# Side-chain replacements in a minibinder against a YdaS family protein

The target was a YdaS family helix-turn-helix protein from Microbulbifer: MNLIAYLKIKPCLKRREWLAKSIGCSVGHLNAIACGAEQPGPKLSMAIESATQGAVTREDCRPDIWGEDPLPTTNSSMEARQELVNQ

The starting design was a minibinder of 94 residues: SNPMIEYFLDLGELIERELAELLKKYPKLKKLLRKAMKAAREGNVKEMKKVVEEIMKLIEKLQKEEEDEKAKEDLQILKDNMDGFMRIIKALMN

Backbone model:
Amino acid sequence: MNLIAYLKIKPCLKRREWLAKSIGCSVGHLNAIACGAEQPGPKLSMAIESATQGAVTREDCRPDIWGEDPLPTTNSSMEARQELVNQ
Amino acid sequence: SNPMIEYFLDLGELIERELAELLKKYPKLKKLLRKAMKAAREGNVKEMKKVVEEIMKLIEKLQKEEEDEKAKEDLQILKDNMDGFMRIIKALMN
């Protein structure tokens, strides 16, 4: 599910604060990402996936990086994605 | 149906509900928050910015004077969420 849908399950300031702390960003940054004002980087997208236990995936956050890959990727494509993640 | 405006309004309502004690203690903060939300409903981004900046200045003044530990915590929560409002406003201006 997308991040705004996740936050709406139990809408409270404490849950937003907890999530922001868990992923290493400010609650202001989290709020901006949730509404589409800012885009999360690859590392933050992976942290969101981990902190939400997969409810919000890295593909949900960055479909341009991890989305639209219906066929097996080449090794070089996988390496390029891994390099973006390690930034 | 601007998702940034809808989020701004949803966050403002959440703040009013969860920080009700703080806003009751400082009616000027409550009034300014409502003014920012009204500006958002009208799509008046310049007014949103002006009012949110005014809120941030008032929070800093109150943080210097506040002695109650719960109110101190609530002021900081409000301040952190005003950073979010400013990020949303910046995006709306672009």

The site spanned two stretches of the target. The first, from Ile4 to Glu17, placed nonpolar Pro11, Cys12 and Leu13 among mostly basic neighbours. The second, from Ser26 to Glu38, was rich in small residues, with Asn31 near its middle. The binder met these surfaces with helices 1 and 4. All structures and changes in binding described here were computed rather than measured in the laboratory. Each step was made on, and compared with, the working design, meaning the best sequence up to that point.

## M4V/Y7E/N81I/A91L

The replacements M4V/Y7E/N81I/A91L were predicted to destabilize the complex and were not kept. On binder helix 1, Tyr7 had rested against target Ile4, Asn31, Ala34 and Cys35 while hydrogen bonding to Arg16 and Asn31. Glu7 formed salt bridges with target Lys8 and Arg16, but retained packing only against Cys35. The shorter Val4 lost target Ala37 and merely grazed Cys35. On helix 4, Ile81 exchanged a hydrogen bond to target Asn31 for contact with Leu13, while Leu91 stayed on target Ala37. The new charge pairs apparently could not compensate for these losses.

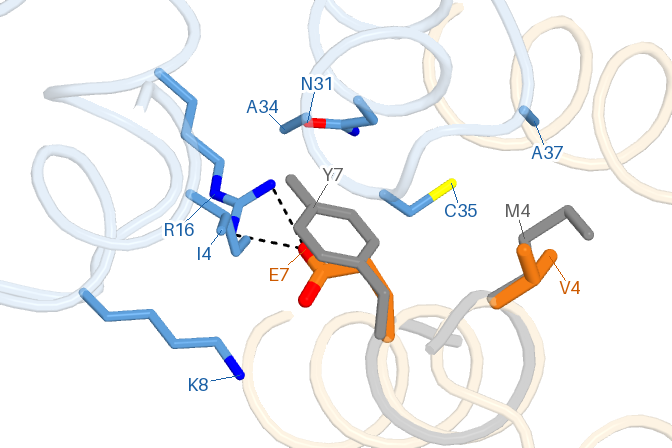
Y7E and M4V near target Lys8, Arg16, Asn31 and Cys35, with old side chains in gray, new ones in orange and target residues in blue. Only one of the repeated predictions is pictured each time, with dashes for its possible hydrogen bonds; the text goes by what most predictions agree on, which may be fewer bonds.

## M4K/E18N/D68E/E69P

With M4K/E18N/D68E/E69P, the binder was predicted to bind more tightly, and this sequence became the working design. Lys4 kept methionine's contact with target Ala37 but not with Cys35. Further along helix 1, Asn18 lay against target Cys12 and Leu13 and hydrogen bonded to the Leu13 backbone, as glutamate had, while binder Leu14 newly reached target Arg16. Binder positions 68 and 69 made no lasting target contact. Proline may have suited the start of helix 4, but no single replacement could be credited.

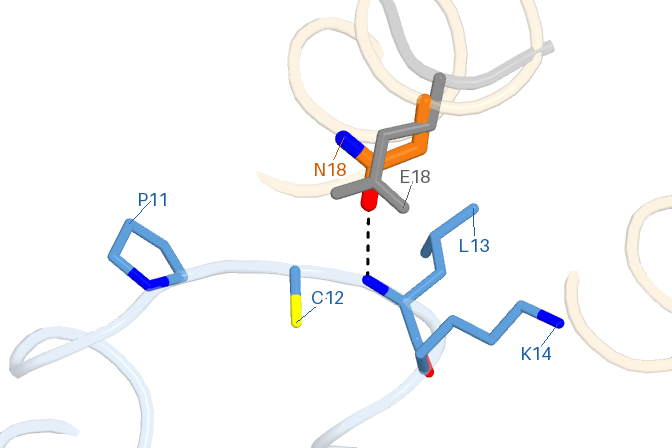
E18N beside target Pro11, Cys12, Leu13 and Lys14.

## D80T

The D80T variant was expected to be a much weaker binder and was set aside. Asp80, on binder helix 4, had only brushed target Val27 and Gly28, yet with threonine the binder could not be placed reliably. The contacts did not explain so large an effect, although a β-branched side chain may have sat poorly in the helix.

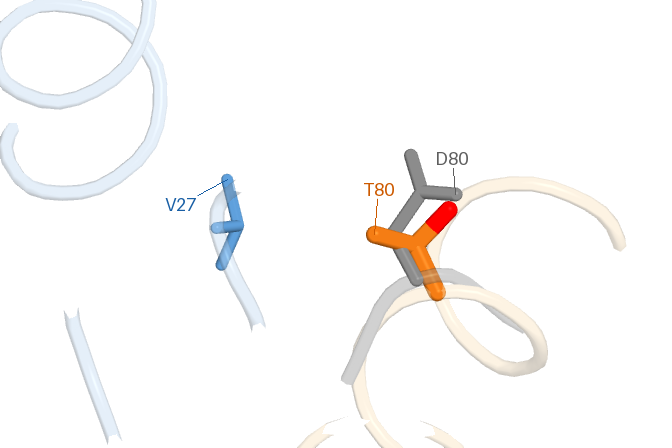
D80T next to target Val27.

## Y7F/N18E/I77Y/A91K

Combining Y7F/N18E/I77Y/A91K was predicted to destabilize the complex greatly, so the working design stood. No dependable arrangement of the chains emerged. The step removed the hydroxyl of binder Tyr7, restored glutamate at position 18, and put larger side chains where Ile77 had met target Leu13 and Ala91 had met target Ala37. Lost hydrogen bonding and crowding were both plausible causes.

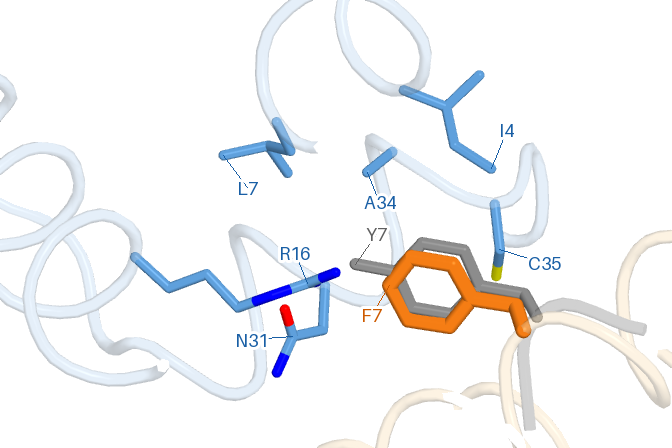
Y7F among target Ile4, Arg16, Asn31, Ala34 and Cys35.

## L14I/E65M

L14I/E65M was predicted to stabilize the complex, and both replacements were carried forward. On binder helix 1, Ile14 maintained nonpolar contact with target Pro11, Cys12 and Leu13, though it no longer reached Arg16. Binder Arg17 gained a hydrogen bond to the backbone of target Pro11, while binder Ile77 left target Leu13. Position 65, on helix 3, had no stable target contact before or after. Isoleucine may have adjusted how helix 1 lay on the nonpolar patch, but its effect was not isolated.

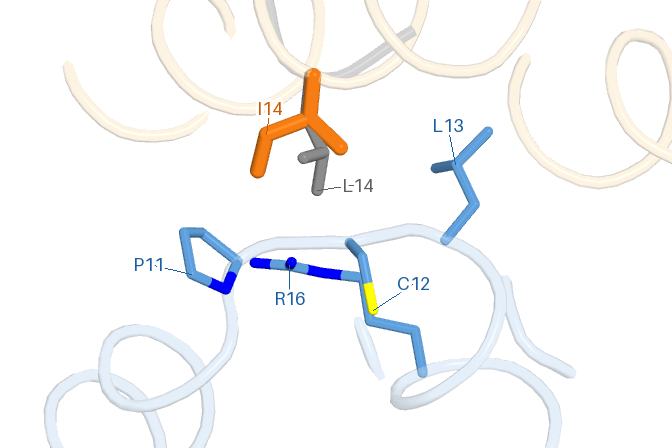
L14I with target Pro11, Cys12, Leu13 and Arg16.

## K4H/Y7H/I14V/L19V

A binder carrying K4H/Y7H/I14V/L19V was predicted to bind far more weakly and was discarded. All these positions lay on helix 1, and their new contacts could not be assigned with confidence. Histidine replaced both the lysine beside target Ala37 and the tyrosine that reached target Arg16 and Asn31. The valines shortened side chains that had covered target Leu13, possibly leaving that nonpolar surface less well buried.

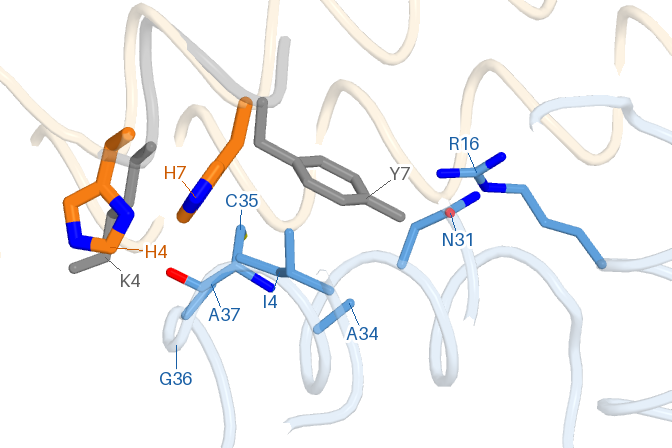
Y7H and K4H, laid onto the earlier design's pose, near target Arg16, Asn31, Cys35 and Ala37.

## Y7W/R87H

Y7W/R87H gave what was expected to be a far weaker binder, and neither replacement was retained. The position of the binder on the target became uncertain. Tryptophan is bulkier than tyrosine and lacks its hydroxyl. On binder helix 4, Arg87 had stretched across target Gly28, His29 and Ala32 to a salt bridge with Glu38, which a shorter, mostly neutral histidine was unlikely to reproduce.

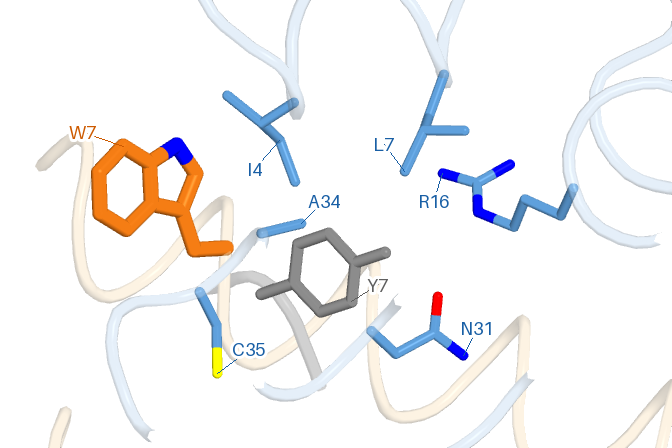
Y7W amid target Ile4, Leu7, Arg16 and Asn31.

## L23F

After L23F, predicted binding was essentially unchanged, and the working design kept leucine. Neither side chain at this helix 1 position engaged the target consistently, which probably explained the tolerance. Binder Leu11 picked up a contact with target Arg16 without evident benefit.

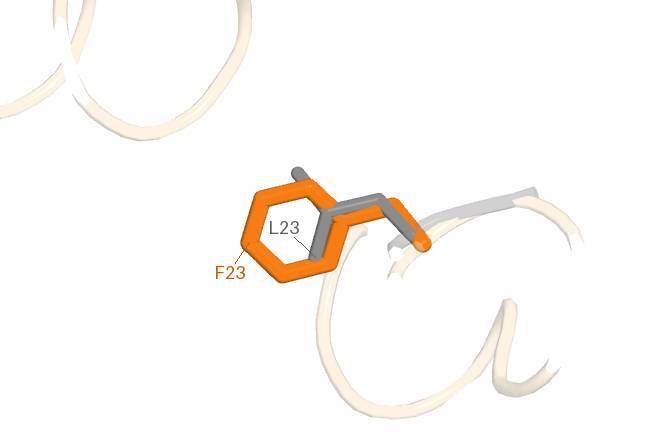
L23F, with no target residue close enough to be drawn.

## I14D/R87K

The pair I14D/R87K was predicted to destabilize the complex and was dropped. Binder Lys87 preserved the salt bridge to target Glu38 and most of arginine's packing. Asp14 paired with target Lys8 and still touched Cys12, but lost Pro11 and Leu13. Binder Asp10 also paired with target Lys8, whereas binder Arg17 lost its backbone hydrogen bond. Placing a carboxylate on the nonpolar patch seemed the likelier cost, though lysine may have contributed.

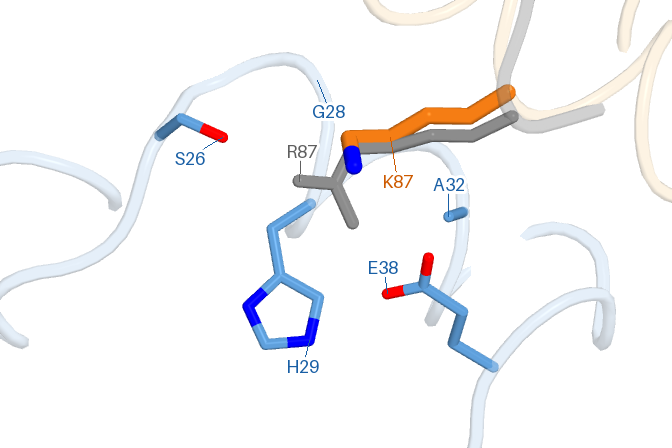
R87K alongside target Gly28, His29, Ala32 and Glu38.

## G84S

The G84S variant was expected to bind about as well as the working design and was not adopted. Gly84, on binder helix 4, had scarcely reached target Gly28, whereas serine touched target Asn31 and hydrogen bonded to it. Binder Asn81 and Leu11 lost their own interactions with that residue, suggesting an exchange of partners with no net gain.

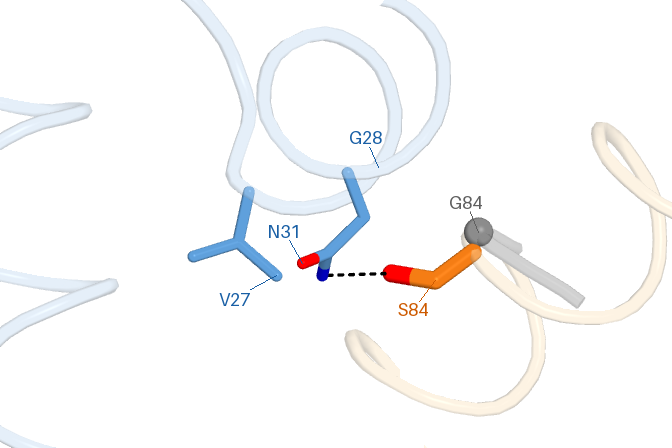
G84S near target Val27, Gly28 and Asn31.

## I77R/R87V

Introducing I77R/R87V was predicted to make the design bind much more weakly, and the step was rejected. Binder Ile77 had lain against target Glu17; arginine added a salt bridge there and also reached target Leu13. Val87, however, touched only target Ala32, giving up Gly28, His29 and the bridge to Glu38. Binder Asn81 also lost its hydrogen bond to target Asn31. The result was consistent with a need for a long, positively charged side chain at position 87.

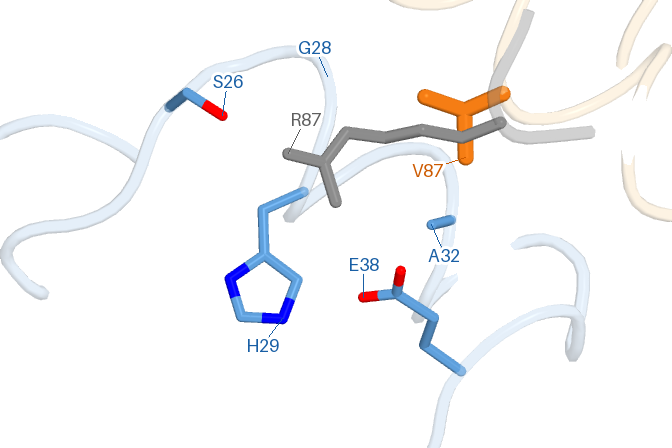
R87V opposite target Gly28, His29, Ala32 and Glu38.

## I14D/I77M

For I14D/I77M, the prediction was a strongly destabilized complex, and the working design remained in place. Binder Asp14 formed a salt bridge with target Arg16 but abandoned Pro11, Cys12 and Leu13, and binder Arg17 again lost its backbone hydrogen bond. Met77 contacted target Leu13 instead of Glu17. As in the earlier aspartate variant, a charge pair appeared to be a poor substitute for nonpolar packing at position 14.

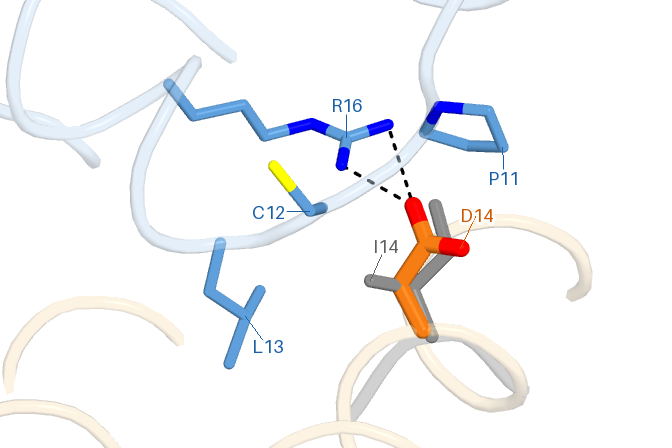
I14D beside target Pro11, Cys12, Leu13 and Arg16.

## Y7F

On its own, Y7F was expected to yield a much weaker binder, so tyrosine stayed. Phe7 sat against the same target residues, Ile4, Asn31, Ala34 and Cys35, but the hydrogen bonds to Arg16 and Asn31 were gone. Because only the hydroxyl had been removed, this step pointed to those bonds as a major contribution, perhaps because they satisfied polar groups that the ring partly shielded from water.

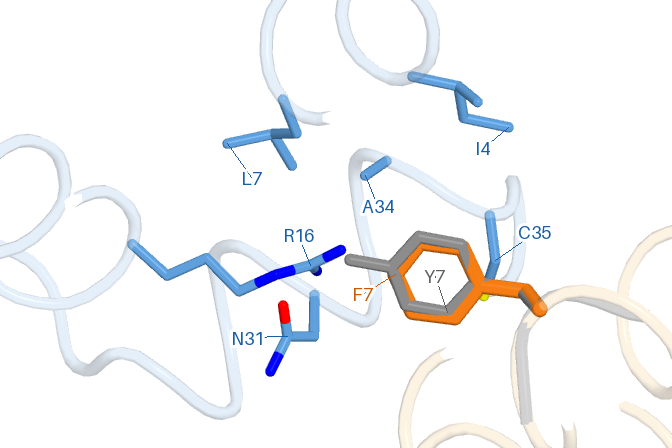
Y7F with target Ile4, Arg16, Asn31, Ala34 and Cys35.

## L19I/D80P/D83E/G84N

The L19I/D80P/D83E/G84N variant was predicted to bind far more weakly and was not pursued. It yielded no trustworthy binding geometry. Binder Leu19 had touched target Leu13, while positions 80, 83 and 84 had skimmed the target surface from Ser26 to Gly28. Proline, which lacks a backbone amide hydrogen, may have distorted helix 4, and the larger residues at 83 and 84 may have lacked room.

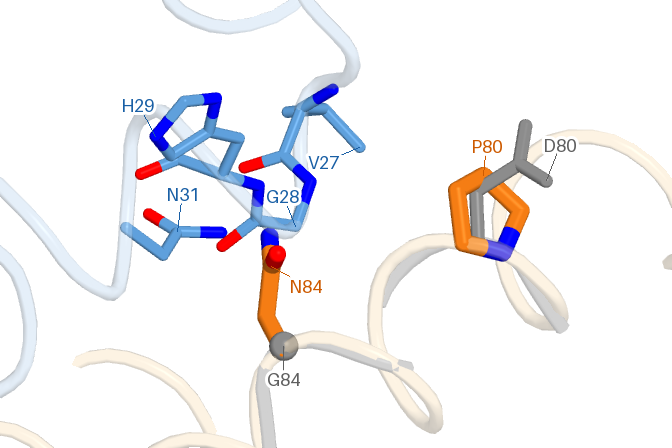
G84N and D80P, laid onto the earlier design's pose, near target Val27, Gly28, His29 and Asn31.

## K4H/Y7F/I77V/I88V

Together, K4H/Y7F/I77V/I88V were predicted to destabilize the complex severely, and none was kept. The binder had no well-defined placement. Its Lys4, Ile77 and Ile88 had contacted target Ala37, Glu17 and Cys35, respectively. Since Y7F alone had been so costly, little could be inferred about the other replacements.

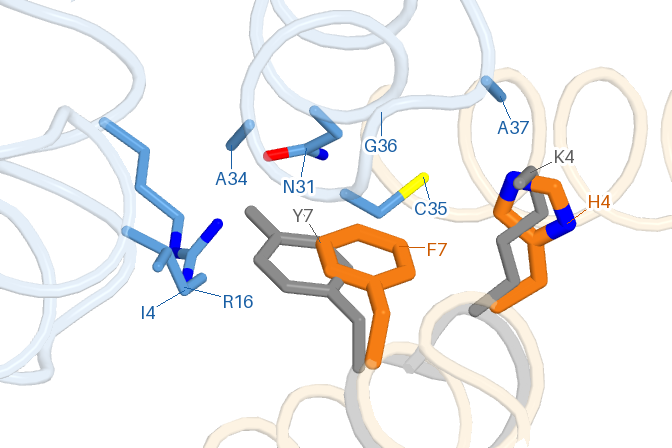
Y7F and K4H around target Arg16, Asn31, Cys35 and Ala37.

## K4R/D10A/I14M/R87V

With K4R/D10A/I14M/R87V, a much weaker binder was expected, and the working design was unaltered. The new contacts were too uncertain to interpret. Val87 could not supply arginine's charge to target Glu38, and Ala10 removed an acid near target Lys8. Either loss may have mattered, as may the reshaped binder side chains facing target Ala37 and Leu13.

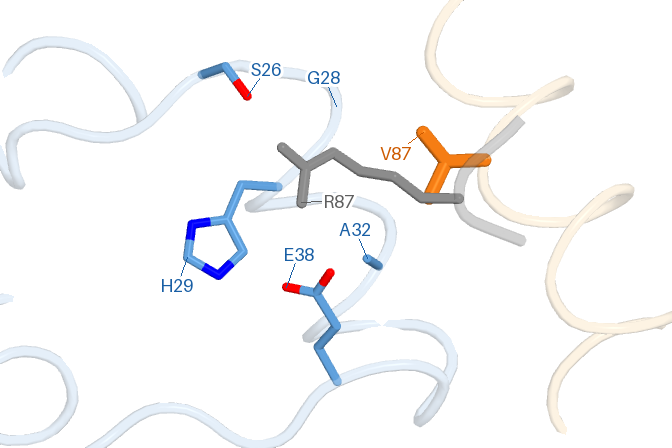
R87V near target Ser26, Gly28, His29, Ala32 and Glu38.

## N18E

The single replacement N18E was predicted to make the design bind more tightly and was adopted. Binder Glu18 kept asparagine's contacts, extended to target Pro11, and hydrogen bonded to the backbones of both Cys12 and Leu13. Its longer reach and carboxylate probably suited the backbone amides there. Binder Asp10 also gained a salt bridge with target Lys8. These gains apparently outweighed the departure of binder Ile14 and Arg17 from target Pro11, and the approach of Arg17 to the like-charged target Lys10. The reversal suggested that E18N had earlier been carried along by its companion replacements.

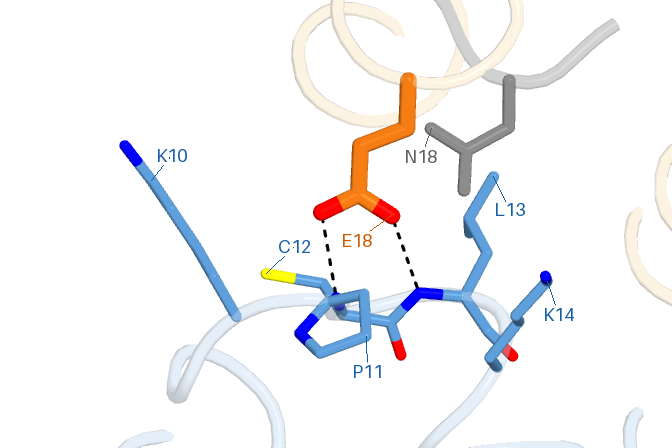
N18E beside target Lys10, Pro11, Cys12, Leu13 and Lys14.

## M4K/L14I/E65M/D68E/E69P and the preferences of the target

The best design overall had this sequence: SNPKIEYFLDLGEIIERELAELLKKYPKLKKLLRKAMKAAREGNVKEMKKVVEEIMKLIEKLQKMEEEPKAKEDLQILKDNMDGFMRIIKALMN

It differed from the start by M4K/L14I/E65M/D68E/E69P and was predicted to bind far more tightly, through a confidently modelled interface.

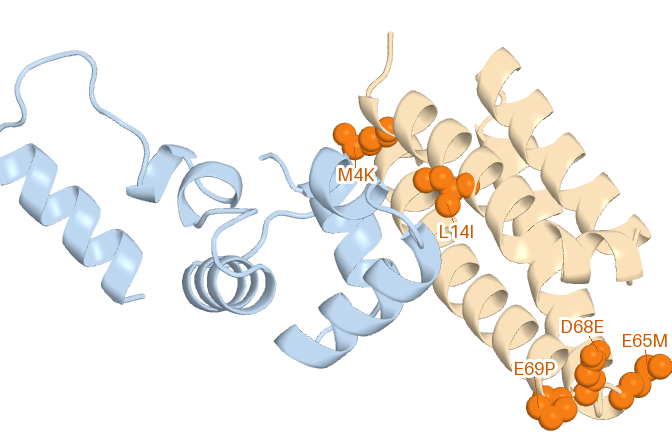
The whole final complex, with the target in pale blue, the binder in pale orange and side chains that differ from the start as orange spheres.

On binder helix 1, the predictions favored tyrosine at position 7, with its ring against target Ile4, Ala34 and Cys35 and its hydroxyl available to Arg16 and Asn31. They also favored a nonpolar residue such as isoleucine at position 14, joining binder Ile15 and Leu19 over target Leu13, and glutamate at position 18 to engage the backbone of target Cys12 and Leu13.

On helix 4, the favored designs kept arginine at position 87 to reach target Glu38, asparagine at 81 for target Asn31, aspartate at 80 and a small residue at 84. The predictions argued most directly against phenylalanine at position 7 and threonine at 80. With less certainty, because other replacements accompanied them, they also disfavored aspartate at 14, proline at 80 and short, uncharged side chains at 87.